The site on this bacterial helix-turn-helix transcriptional regulator poses a mixed chemical problem. Its helices present small and nonpolar side chains among acidic and basic ones, so an antibody Fv must cover the greasy surface while accommodating both kinds of charge. All structures and binding outcomes here are computational predictions, not measurements.

Target sequence: MATRTAAQRRFEERAAYDAYLATCPARELLDRLSDKWVSLVLTALADGPLRYSDVNRVIAGVSQKMLTRTLRALERDGLLTRTVTASVPVRVDYRLTPLGRSLLPVMAAVKAWAEDHIEEVRTARLGYDRAAAEPPVSGP

Starting Fv: VH: EVQLVESGGGLVQPGGSLRLSCAASGFLSTVYEIHWVRQSPGKGLEWVARIITNVGSTRYADSVKGRFTISADTSKNTAYLQMNSLRAEDTAIYYCSRWTFLLHLLKEYWGQGTLVTVSS VL: DIQMTQSPILLSASVGDRVTITCRASQDIESSLAWYQQRTNGSPRLLIYSASNLASGVPSRFSGSRSGTDFTLTISSLQPEDEADYYCQQLYSFPYTFGAGTKVEIK

Predicted complex (target, then binder):
């Protein structure tokens, strides 16, 4: 019967904790929403469906590669649907699902918190950066 | 098809009150921002107030803080600006504007404006 | 409050001229600046957002640029329908202040 060392036990415990965090639903959602393009696509579709070219136009600075990747990820997660209409030329529309639409109030609450507290955050950042930039005072 | 219409402007004495309305039609989302912007002769445009309709978060310019209250009634698709303790410098055309809450000015809609005159 | 200093106040130019209007922010606002056009008796119309992005339906002769806290609206070849007042607005922090405006007249 092999006994584990303290180092082996610590390694195994960290690995188990890391696996738990990887499956946490709240962390999974926060990872998705931290992608700048995800939030912007959800917001762009808030008032109804848009064609690919319309989404690309309204989101400044997004490459076609990044936009396509983002739309596919959101479609895969069931947050939007892609609808093809037989016409000449073929029309493709993107639309929020009810699930995707249910995230809009969550994002609005995040915006409201940011507006309420951003000056406090900025003030703290300036204080931190000022202290880090000052040379050490003699003594101690 | 998308339309914003302001109403409620008029002539009022200093110290009086008015309530402006911004009626919206043709919009699908109930999560958006309404901004009030005013324009006076010779002074140009001044941002006045904003509400995020779903969460009810409000912001005001310092010049109107404590005197003006922005609100929204989503069941009527209408936003309001309650203006109290009116002053001569509040004389302006008042516009309402609808903004997408994260993509500011991406889809921006403006009403035609309503005139408020504060005169003794 | 962030002050937006806009110049010139009045600009008179001929059809076909290149015209420029500038706004200077009193502090860093990143690229959080919009340009508006307002014709006589009209509502404001968005031209440029995020300092340099052309709004939907705006002619390509309009462009915007940023150098630090200095922002420029350019009309590459002035047209008769461009006679209007022009405003900048910062969207970096509340209150969202406007510049004082530039009146563009056709000679």
């Amino acid at each position: 019967m092999a006994t584990r060392t303290a180092a082996q036990r610590r390694f195994e415990e960290r690995a188990a904790y890391d696996a738990y965090l990887a499956t946490c639903p709240a962390r999974e959602l926060l990872d998705r929403l931290s992608d700048k393009w995800v939030s912007l696509v959800l917001t762009a579709l808030a008032d109804g469906p848009l064609r690919y070219s319309d989404v690309n136009r309204v989101i400044a600075g997004v490459s076609q590669k990044m936009l396509t990747r983002t739309l596919r990820a959101l479609e895969r997660d069931g947050l939007l649907t892609r609808t093809v209409t037989a016409s000449v030329p073929v029309r493709v529309d993107y639309r929020l699902t009810p699930l995707g639409r249910s995230l809009l109030p969550v994002m609005a609450a995040v915006k409201a918190w940011a507006e309420d507290h951003i000056e406090e955050v900025r003030t703290a950042r300036l204080g931190y950066d000022r202290a880090a930039a000052e040379p050490p005072v003699s003594g101690p | 098809e998308v339309q914003l219409v302001e109403s409620g402007g008029g002539l009022v004495q200093p110290g009086g009150s008015l309530r402006l309305s911004c009626a919206a039609s043709g919009f699908l989302s109930t999560v958006y921002e309404i901004h009030w912007v005013r324009q006076s002769p010779g002074k140009g445009l001044e941002w006045v107030a904003r509400i995020i309709t779903n969460v009810g978060s409000t912001r005001y310019a310092d010049s109107v803080k404590g005197r003006f209250t922005i609100s929204a009634d989503t069941s009527k698709n209408t936003a309001y600006l309650q203006m109290n303790s009116l002053r001569a410098e509040d004389t302006a055309i008042y516009y309402c504007s609808r903004w997408t809450f994260l993509l500011h000015l991406l889809k921006e809609y403006w009403g035609q404006g309503t005139l408020v005159t504060v005169s003794s | 409050d962030i002050q937006m200093t806009q110049s010139p106040i009045l600009l008179s130019a001929s059809v076909g001229d290149r015209v420029t209007i500038t706004c200077r922010a009193s502090q860093d606002i990143e690229s959080s600046l919009a340009w508006y056009q307002q014709r006589t008796n009209g509502s404001p119309r968005l031209l440029i957002y995020s300092a340099s992005n052309l709004a939907s339906g705006v002619p390509s002769r309009f462009s915007g640029s940023r150098s630090g806290t200095d922002f420029t609206l350019t009309i590459s070849s002035l047209q008769p329908e461009d006679e209007a007042d022009y405003y900048c607005q910062q969207l970096y922090s509340f209150p969202y202040t406007f510049g004082a405006g530039t009146k563009v007249e056709i000679k």

Numbering runs sequentially along each chain. Antibody residues are marked VH or VL, and unmarked residues belong to the target.

In round 1, VH Ser57→Ala with VH Phe101→Val leaves predicted affinity flat, and the starting design stays. In CDR-H3, valine gives up the ring's packing against Leu104, Met107 and Lys111 but retains Ala108 and the backbone hydrogen bond to Lys111, which may matter more than the ring. VH residue 57, in CDR-H2, only grazes the target either way.

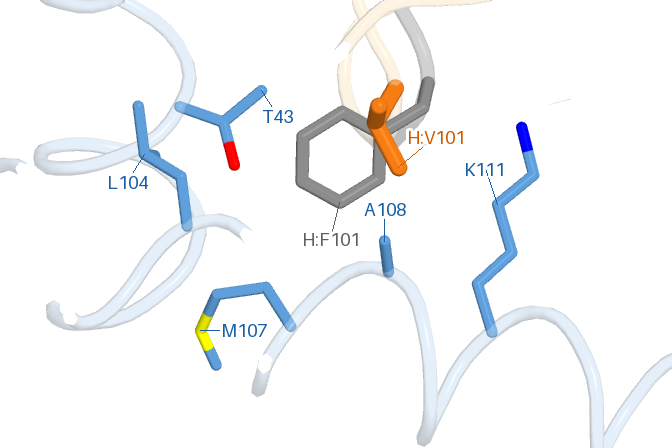
VH Phe101→Val beside Leu104, Met107, Ala108 and Lys111, with the old side chain gray, the new one orange and target residues blue. Here and below, any dashes link polar atoms that lie close in one sampled model; the text follows the consensus of the predictions, so the two can differ.

Introduced in round 2, VH Glu33→Val and VH Val55→Met are a predicted setback for binding. The first removes the CDR-H1 carboxylate that pairs with Lys111, and the second lengthens a CDR-H2 side chain resting on Ala108 and Ala109. Either could be costly, but the variant has no reliable pose to inspect.

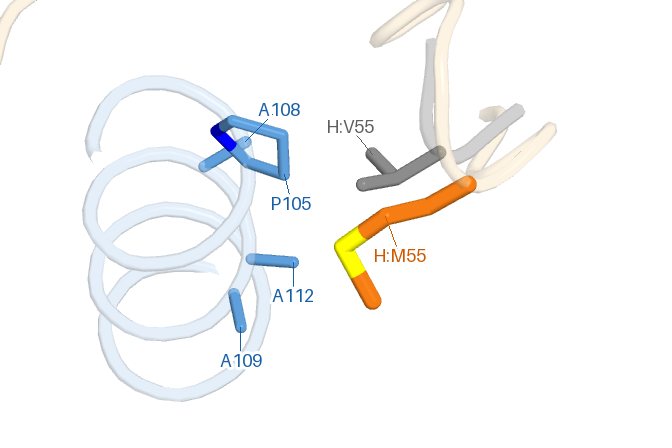
VH Val55→Met near Pro105, Ala108, Ala109 and Ala112.

From what the model says, round 3's VH Leu28→Glu and VH Arg59→Lys likely enhance binding. In CDR-H1, glutamate keeps leucine's contact with Asp47, adds Gly48, and forms salt bridges with Arg95 and Arg101, a plausible source of the gain. In CDR-H2, lysine still pairs with Asp116 but loses arginine's hydrogen bond to the Glu115 backbone. This becomes the best design so far.

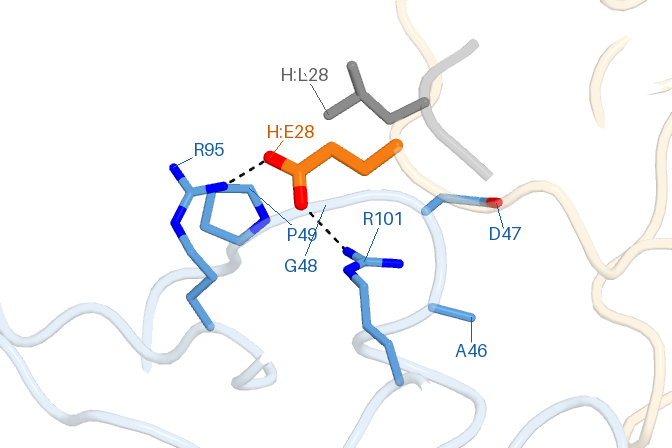
VH Leu28→Glu among Asp47, Gly48, Arg95 and Arg101.

Round 4 combines VH Asn54→Ala, VH Lys59→Arg, VH Thr100→Ile and VH Glu108→Gln, and predicted affinity goes up. VH Ala54 still rests on Pro105, VH Arg59 regains the Glu115 backbone, and VH residue 108 makes no stable contact in either form. VH Ile100 packs against Asp47 where threonine met Thr43, while VH Leu105 gains Leu40 and Thr43. Better nonpolar coverage by CDR-H3 may outweigh VH Glu28's lost bridge to Arg101. All four changes carry forward.

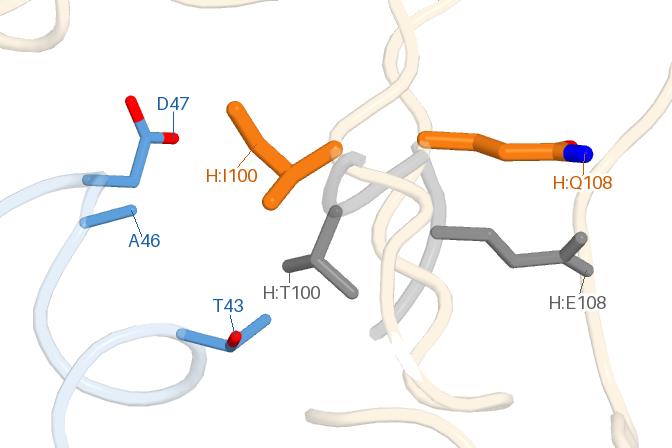
VH Thr100→Ile and VH Glu108→Gln, with Thr43, Ala46 and Asp47.

Brought in together in round 5, VH Ser57→Asn and VL Phe94→Arg are expected to weaken binding and are dropped. Asparagine meets Ala112 and hydrogen-bonds to Asp116, while the CDR-L3 arginine replaces ring packing on Glu115 with salt bridges to Glu115 and Asp116. VH Arg59 loses its backbone partner. These acids already pair with VH Arg50 and VH Arg59, so further polar partners may merely compete.

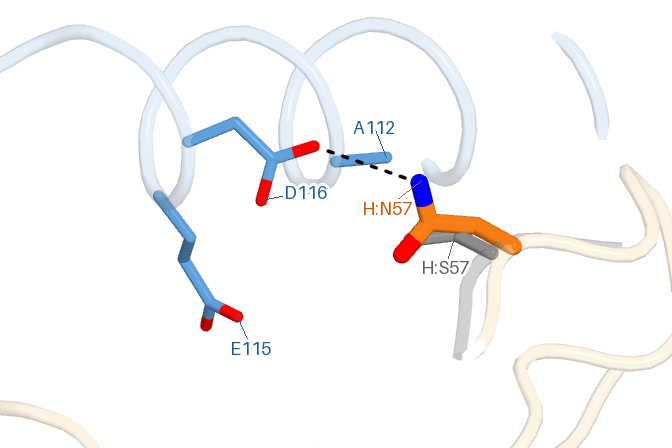
VH Ser57→Asn beside Ala112, Glu115 and Asp116.

According to the model, VH Val55→Ile with VH Ile100→Ala in round 6 likely diminishes binding sharply. VH residue 55 shifts from Ala109 to Ala108, and the alanine leaves Asp47 and just brushes Thr43. VH Ala54 also loses Pro105, and VH Leu102 loses Met107 and Lys111. Packing along this helix seems disturbed despite new CDR-H1 contacts, and neither change is kept.

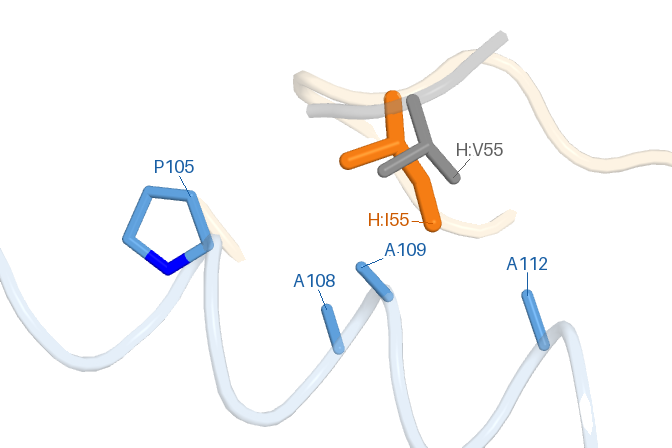
VH Val55→Ile against Pro105, Ala108, Ala109 and Ala112.

For round 7, VH Ser57→Gly plus VH Leu105→Val, predicted affinity is down. Glycine loses serine's faint contacts. In CDR-H3, valine still reaches Leu40 and Thr43 but no longer Ala44 or Val58, suggesting that this nonpolar patch needs leucine's length. The pair is discarded.

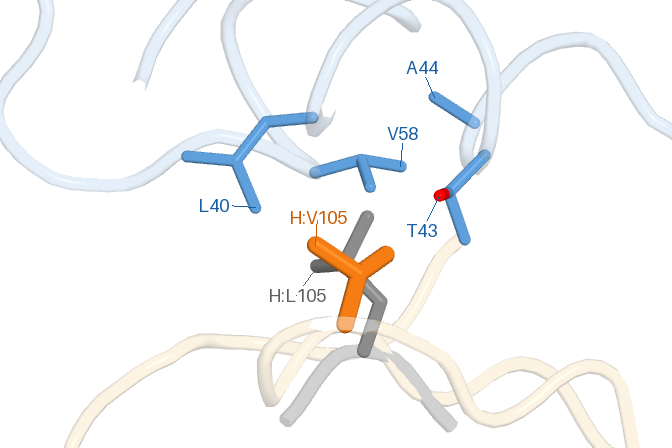
VH Leu105→Val with Leu40, Thr43, Ala44 and Val58.

Introduced in round 8, VH Glu28→Arg, VH Ser57→Glu, VH Leu102→Arg and VH Leu105→Lys are a large predicted setback and are not retained. No dependable pose emerges. Judging from the earlier contacts, the set puts a cation by Arg95, an anion near Glu115, and charges in place of leucines that covered Met107, Leu40 and Val58. Any of these could contribute.

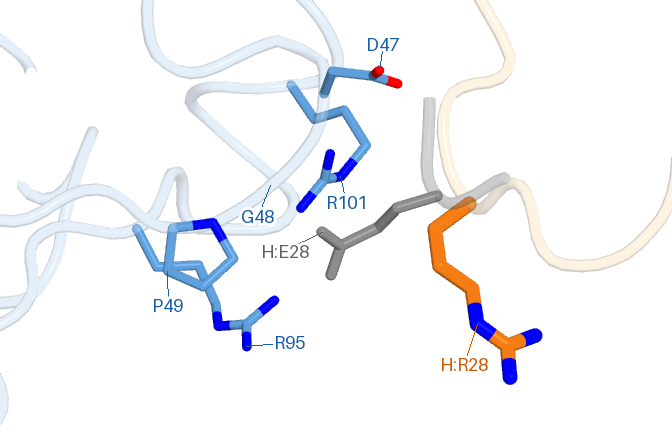
VH Glu28→Arg laid onto the earlier design's pose, near Asp47, Arg95 and Arg101.

The model indicates that round 9's VH Phe101→Ile and VL Tyr49→Arg likely weaken binding greatly, so both are dropped. The framework arginine hydrogen-bonds to the Val58 backbone as tyrosine did. Isoleucine packs against Lys111 without the backbone hydrogen bond that valine preserved, and VH Leu102 loses Lys111 too. That bond is a candidate explanation, though the added charge may also count.

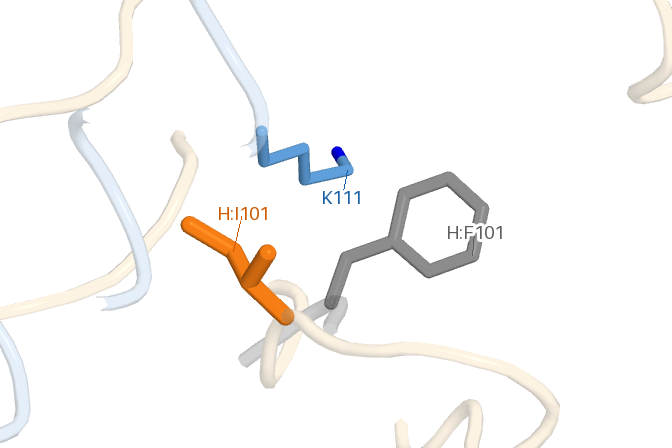
VH Phe101→Ile next to Lys111.

Round 10 brings VH Glu28→Thr, VH Phe101→Asp, VH Leu103→Phe and VH Lys107→Ile, and computed affinity falls. Threonine trades the Arg95 salt bridge for a hydrogen bond to the Asp47 backbone. Aspartate pairs with Lys111 but loses the backbone bond and lies close to the like-charged Glu115. Phenylalanine leaves Leu40 for Met107 and Val110, and isoleucine makes only glancing contacts. The new interactions apparently do not repay the old, and the set is discarded.

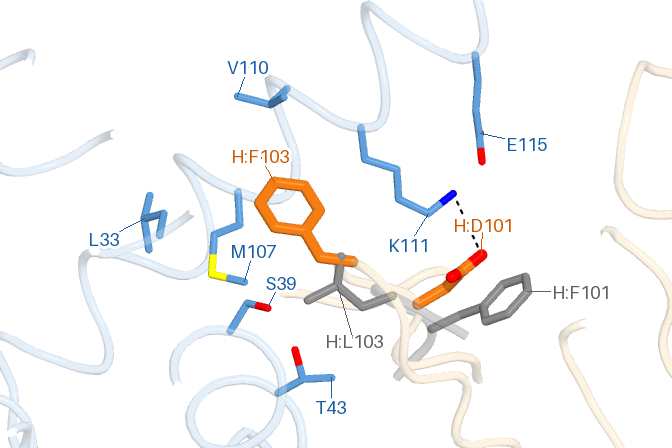
VH Leu103→Phe and VH Phe101→Asp amid Ser39, Met107, Val110, Lys111 and Glu115.

Placed in the binder in round 11, VH Ser29→Tyr, VH Ile52→Arg, VH Phe101→Trp and VH Lys107→Asn are a major setback for predicted binding. Serine had fitted against Ala46 and Asp47, and isoleucine lay near Lys111, so crowding by the larger rings and repulsion of arginine are both conceivable. Without a trustworthy pose the cause stays open, and nothing carries forward.

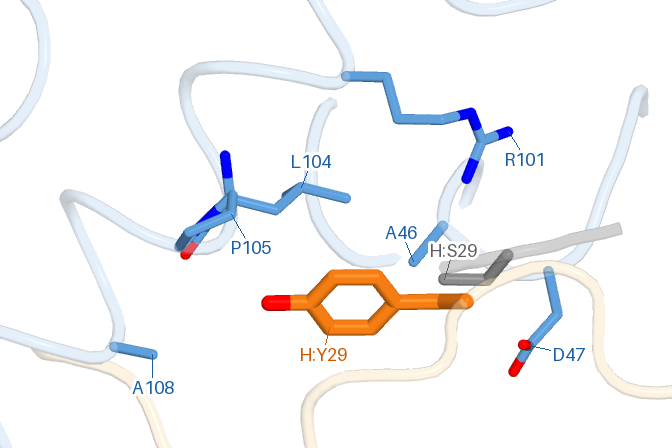
VH Ser29→Tyr near Ala46, Asp47, Arg101 and Leu104.

By the model's account, VH Arg59→Lys with VH His104→Glu in round 12 likely strengthens binding, giving a new best design so far. Lysine again keeps Asp116 and releases the Glu115 backbone, while the CDR-H3 glutamate only skims Leu40. These contacts explain little. The benefit may be indirect, since VH Glu28 recovers Arg101 and the VH Ser29 backbone bonds to Asp47.

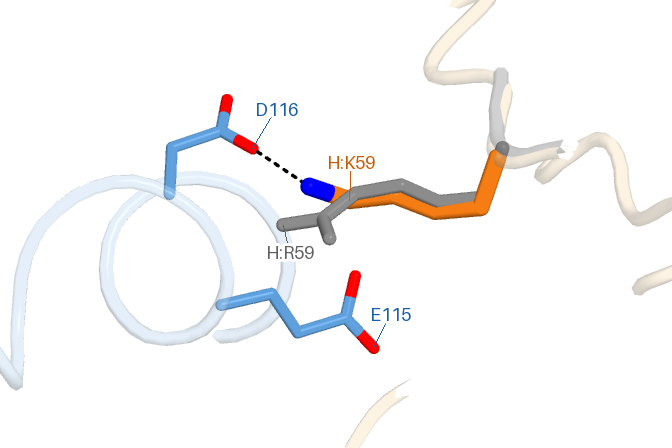
VH Arg59→Lys facing Glu115 and Asp116.

In round 13, VH Tyr32→Phe with VL Tyr96→Gln lowers predicted affinity and is set aside. VH residue 32 has no lasting target contact before or after, and glutamine loses tyrosine's slight touch on Glu115. VH Val55 loses Ala108 while VL Tyr92 gains Arg122, but the contacts offer no clear cause.

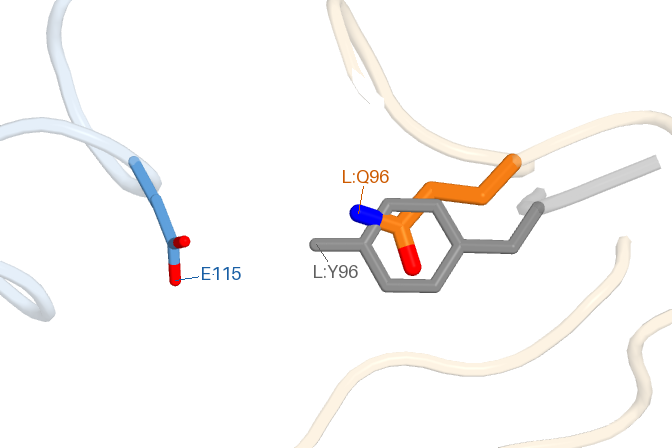
VL Tyr96→Gln near Glu115.

Introduced in round 14, VH Ser29→Pro and VH Phe101→Leu are a severe predicted setback, and neither is kept. Proline, which has no amide hydrogen, loses serine's backbone bond and packing with Asp47 and bonds to Arg101 instead. Leucine, like isoleucine earlier, packs on Lys111 without the backbone hydrogen bond. Anchors in both loops thus appear to be disturbed together.

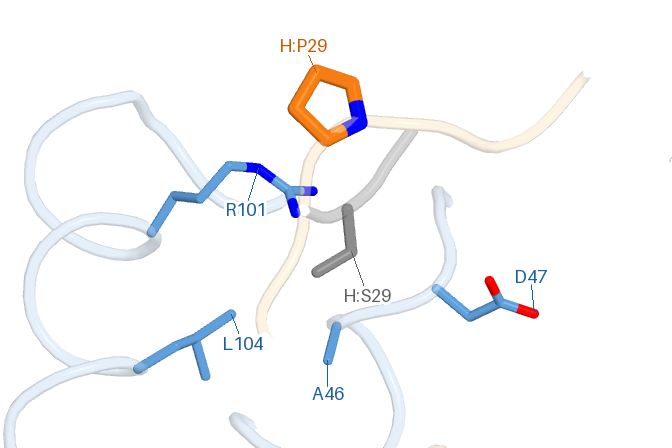
VH Ser29→Pro beside Ala46, Asp47, Arg101 and Leu104.

From the model's results, round 15's VH Ile100→Thr and VH Lys107→Arg likely have little effect on binding, so the best design so far stands. Threonine moves from Ala46 and Asp47 to Thr43. Arginine keeps lysine's bond to the Ala44 backbone and adds a salt bridge with Asp47. VH Phe101 gains packing while VH Leu102 and VH Leu103 lose some, and these shifts may cancel.

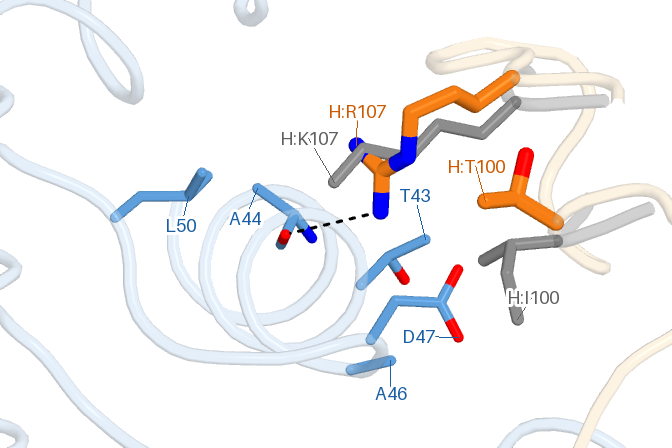
VH Ile100→Thr and VH Lys107→Arg around Thr43, Ala44, Ala46 and Asp47.

For round 16, VH Tyr32→Phe plus VH Thr53→Pro, predicted affinity is flat and the pair is not adopted. Neither position steadily contacts the target, although VH Arg98 loses Asp47, VH Ala54 loses Pro105 and VH Leu105 gains Leu40. The tolerance of VH Phe32 here hints that VL Tyr96→Gln was the costlier change in round 13.

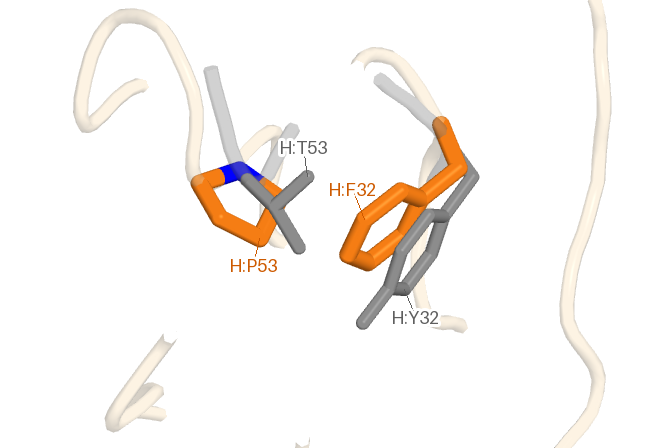
VH Tyr32→Phe and VH Thr53→Pro, with no target residue close enough to draw.

The best design overall is that of round 12, carrying VH Leu28→Glu, Asn54→Ala, Arg59→Lys, Thr100→Ile, His104→Glu and Glu108→Gln with VL unchanged. It is predicted to bind far better than the start, with moderate confidence in the modelled interface.

Final Fv: VH: EVQLVESGGGLVQPGGSLRLSCAASGFESTVYEIHWVRQSPGKGLEWVARIITAVGSTKYADSVKGRFTISADTSKNTAYLQMNSLRAEDTAIYYCSRWIFLLELLKQYWGQGTLVTVSS VL: DIQMTQSPILLSASVGDRVTITCRASQDIESSLAWYQQRTNGSPRLLIYSASNLASGVPSRFSGSRSGTDFTLTISSLQPEDEADYYCQQLYSFPYTFGAGTKVEIK

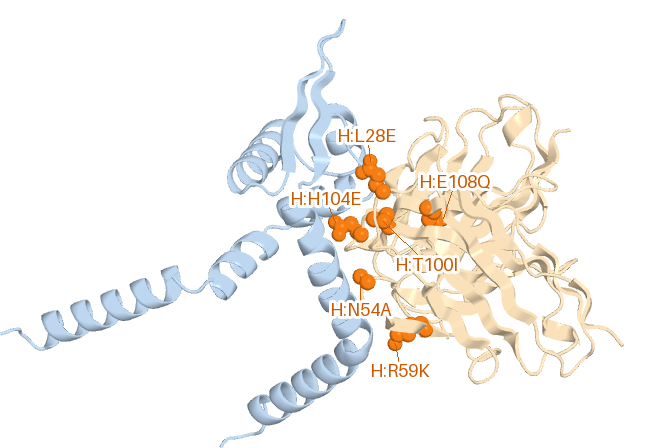
The final complex, with the target pale blue, the Fv pale orange and side chains differing from the start as orange spheres.

Because changes always came in groups, the preferences at single positions remain inferences. The predictions favor a nonpolar CDR-H3, with leucines at VH 102, 103 and 105 covering Leu40, Thr43, Ala44, Val58 and Met107, and isoleucine, or possibly threonine, at VH 100. At VH 101 they favor phenylalanine or valine, which preserve the backbone bond to Lys111. Compact side chains suit the Leu104 to Ala109 stretch, met by VH Val31, Ala54 and Val55, and VH Ser29 fits against Asp47.

Around this core, the predictions favor matched charges: VH Glu28 for Arg95 and Arg101, VH Glu33 for Lys111, VH Arg98 for Asp47, VH Arg50 for Glu115, and lysine or arginine at VH 59 for Asp116. They argue for retaining the aromatics at VL 49, 94 and 96, and against enlarging VH 29 or 55, shortening VH 105, charging the CDR-H3 leucines, or crowding more cations onto acids that already have partners.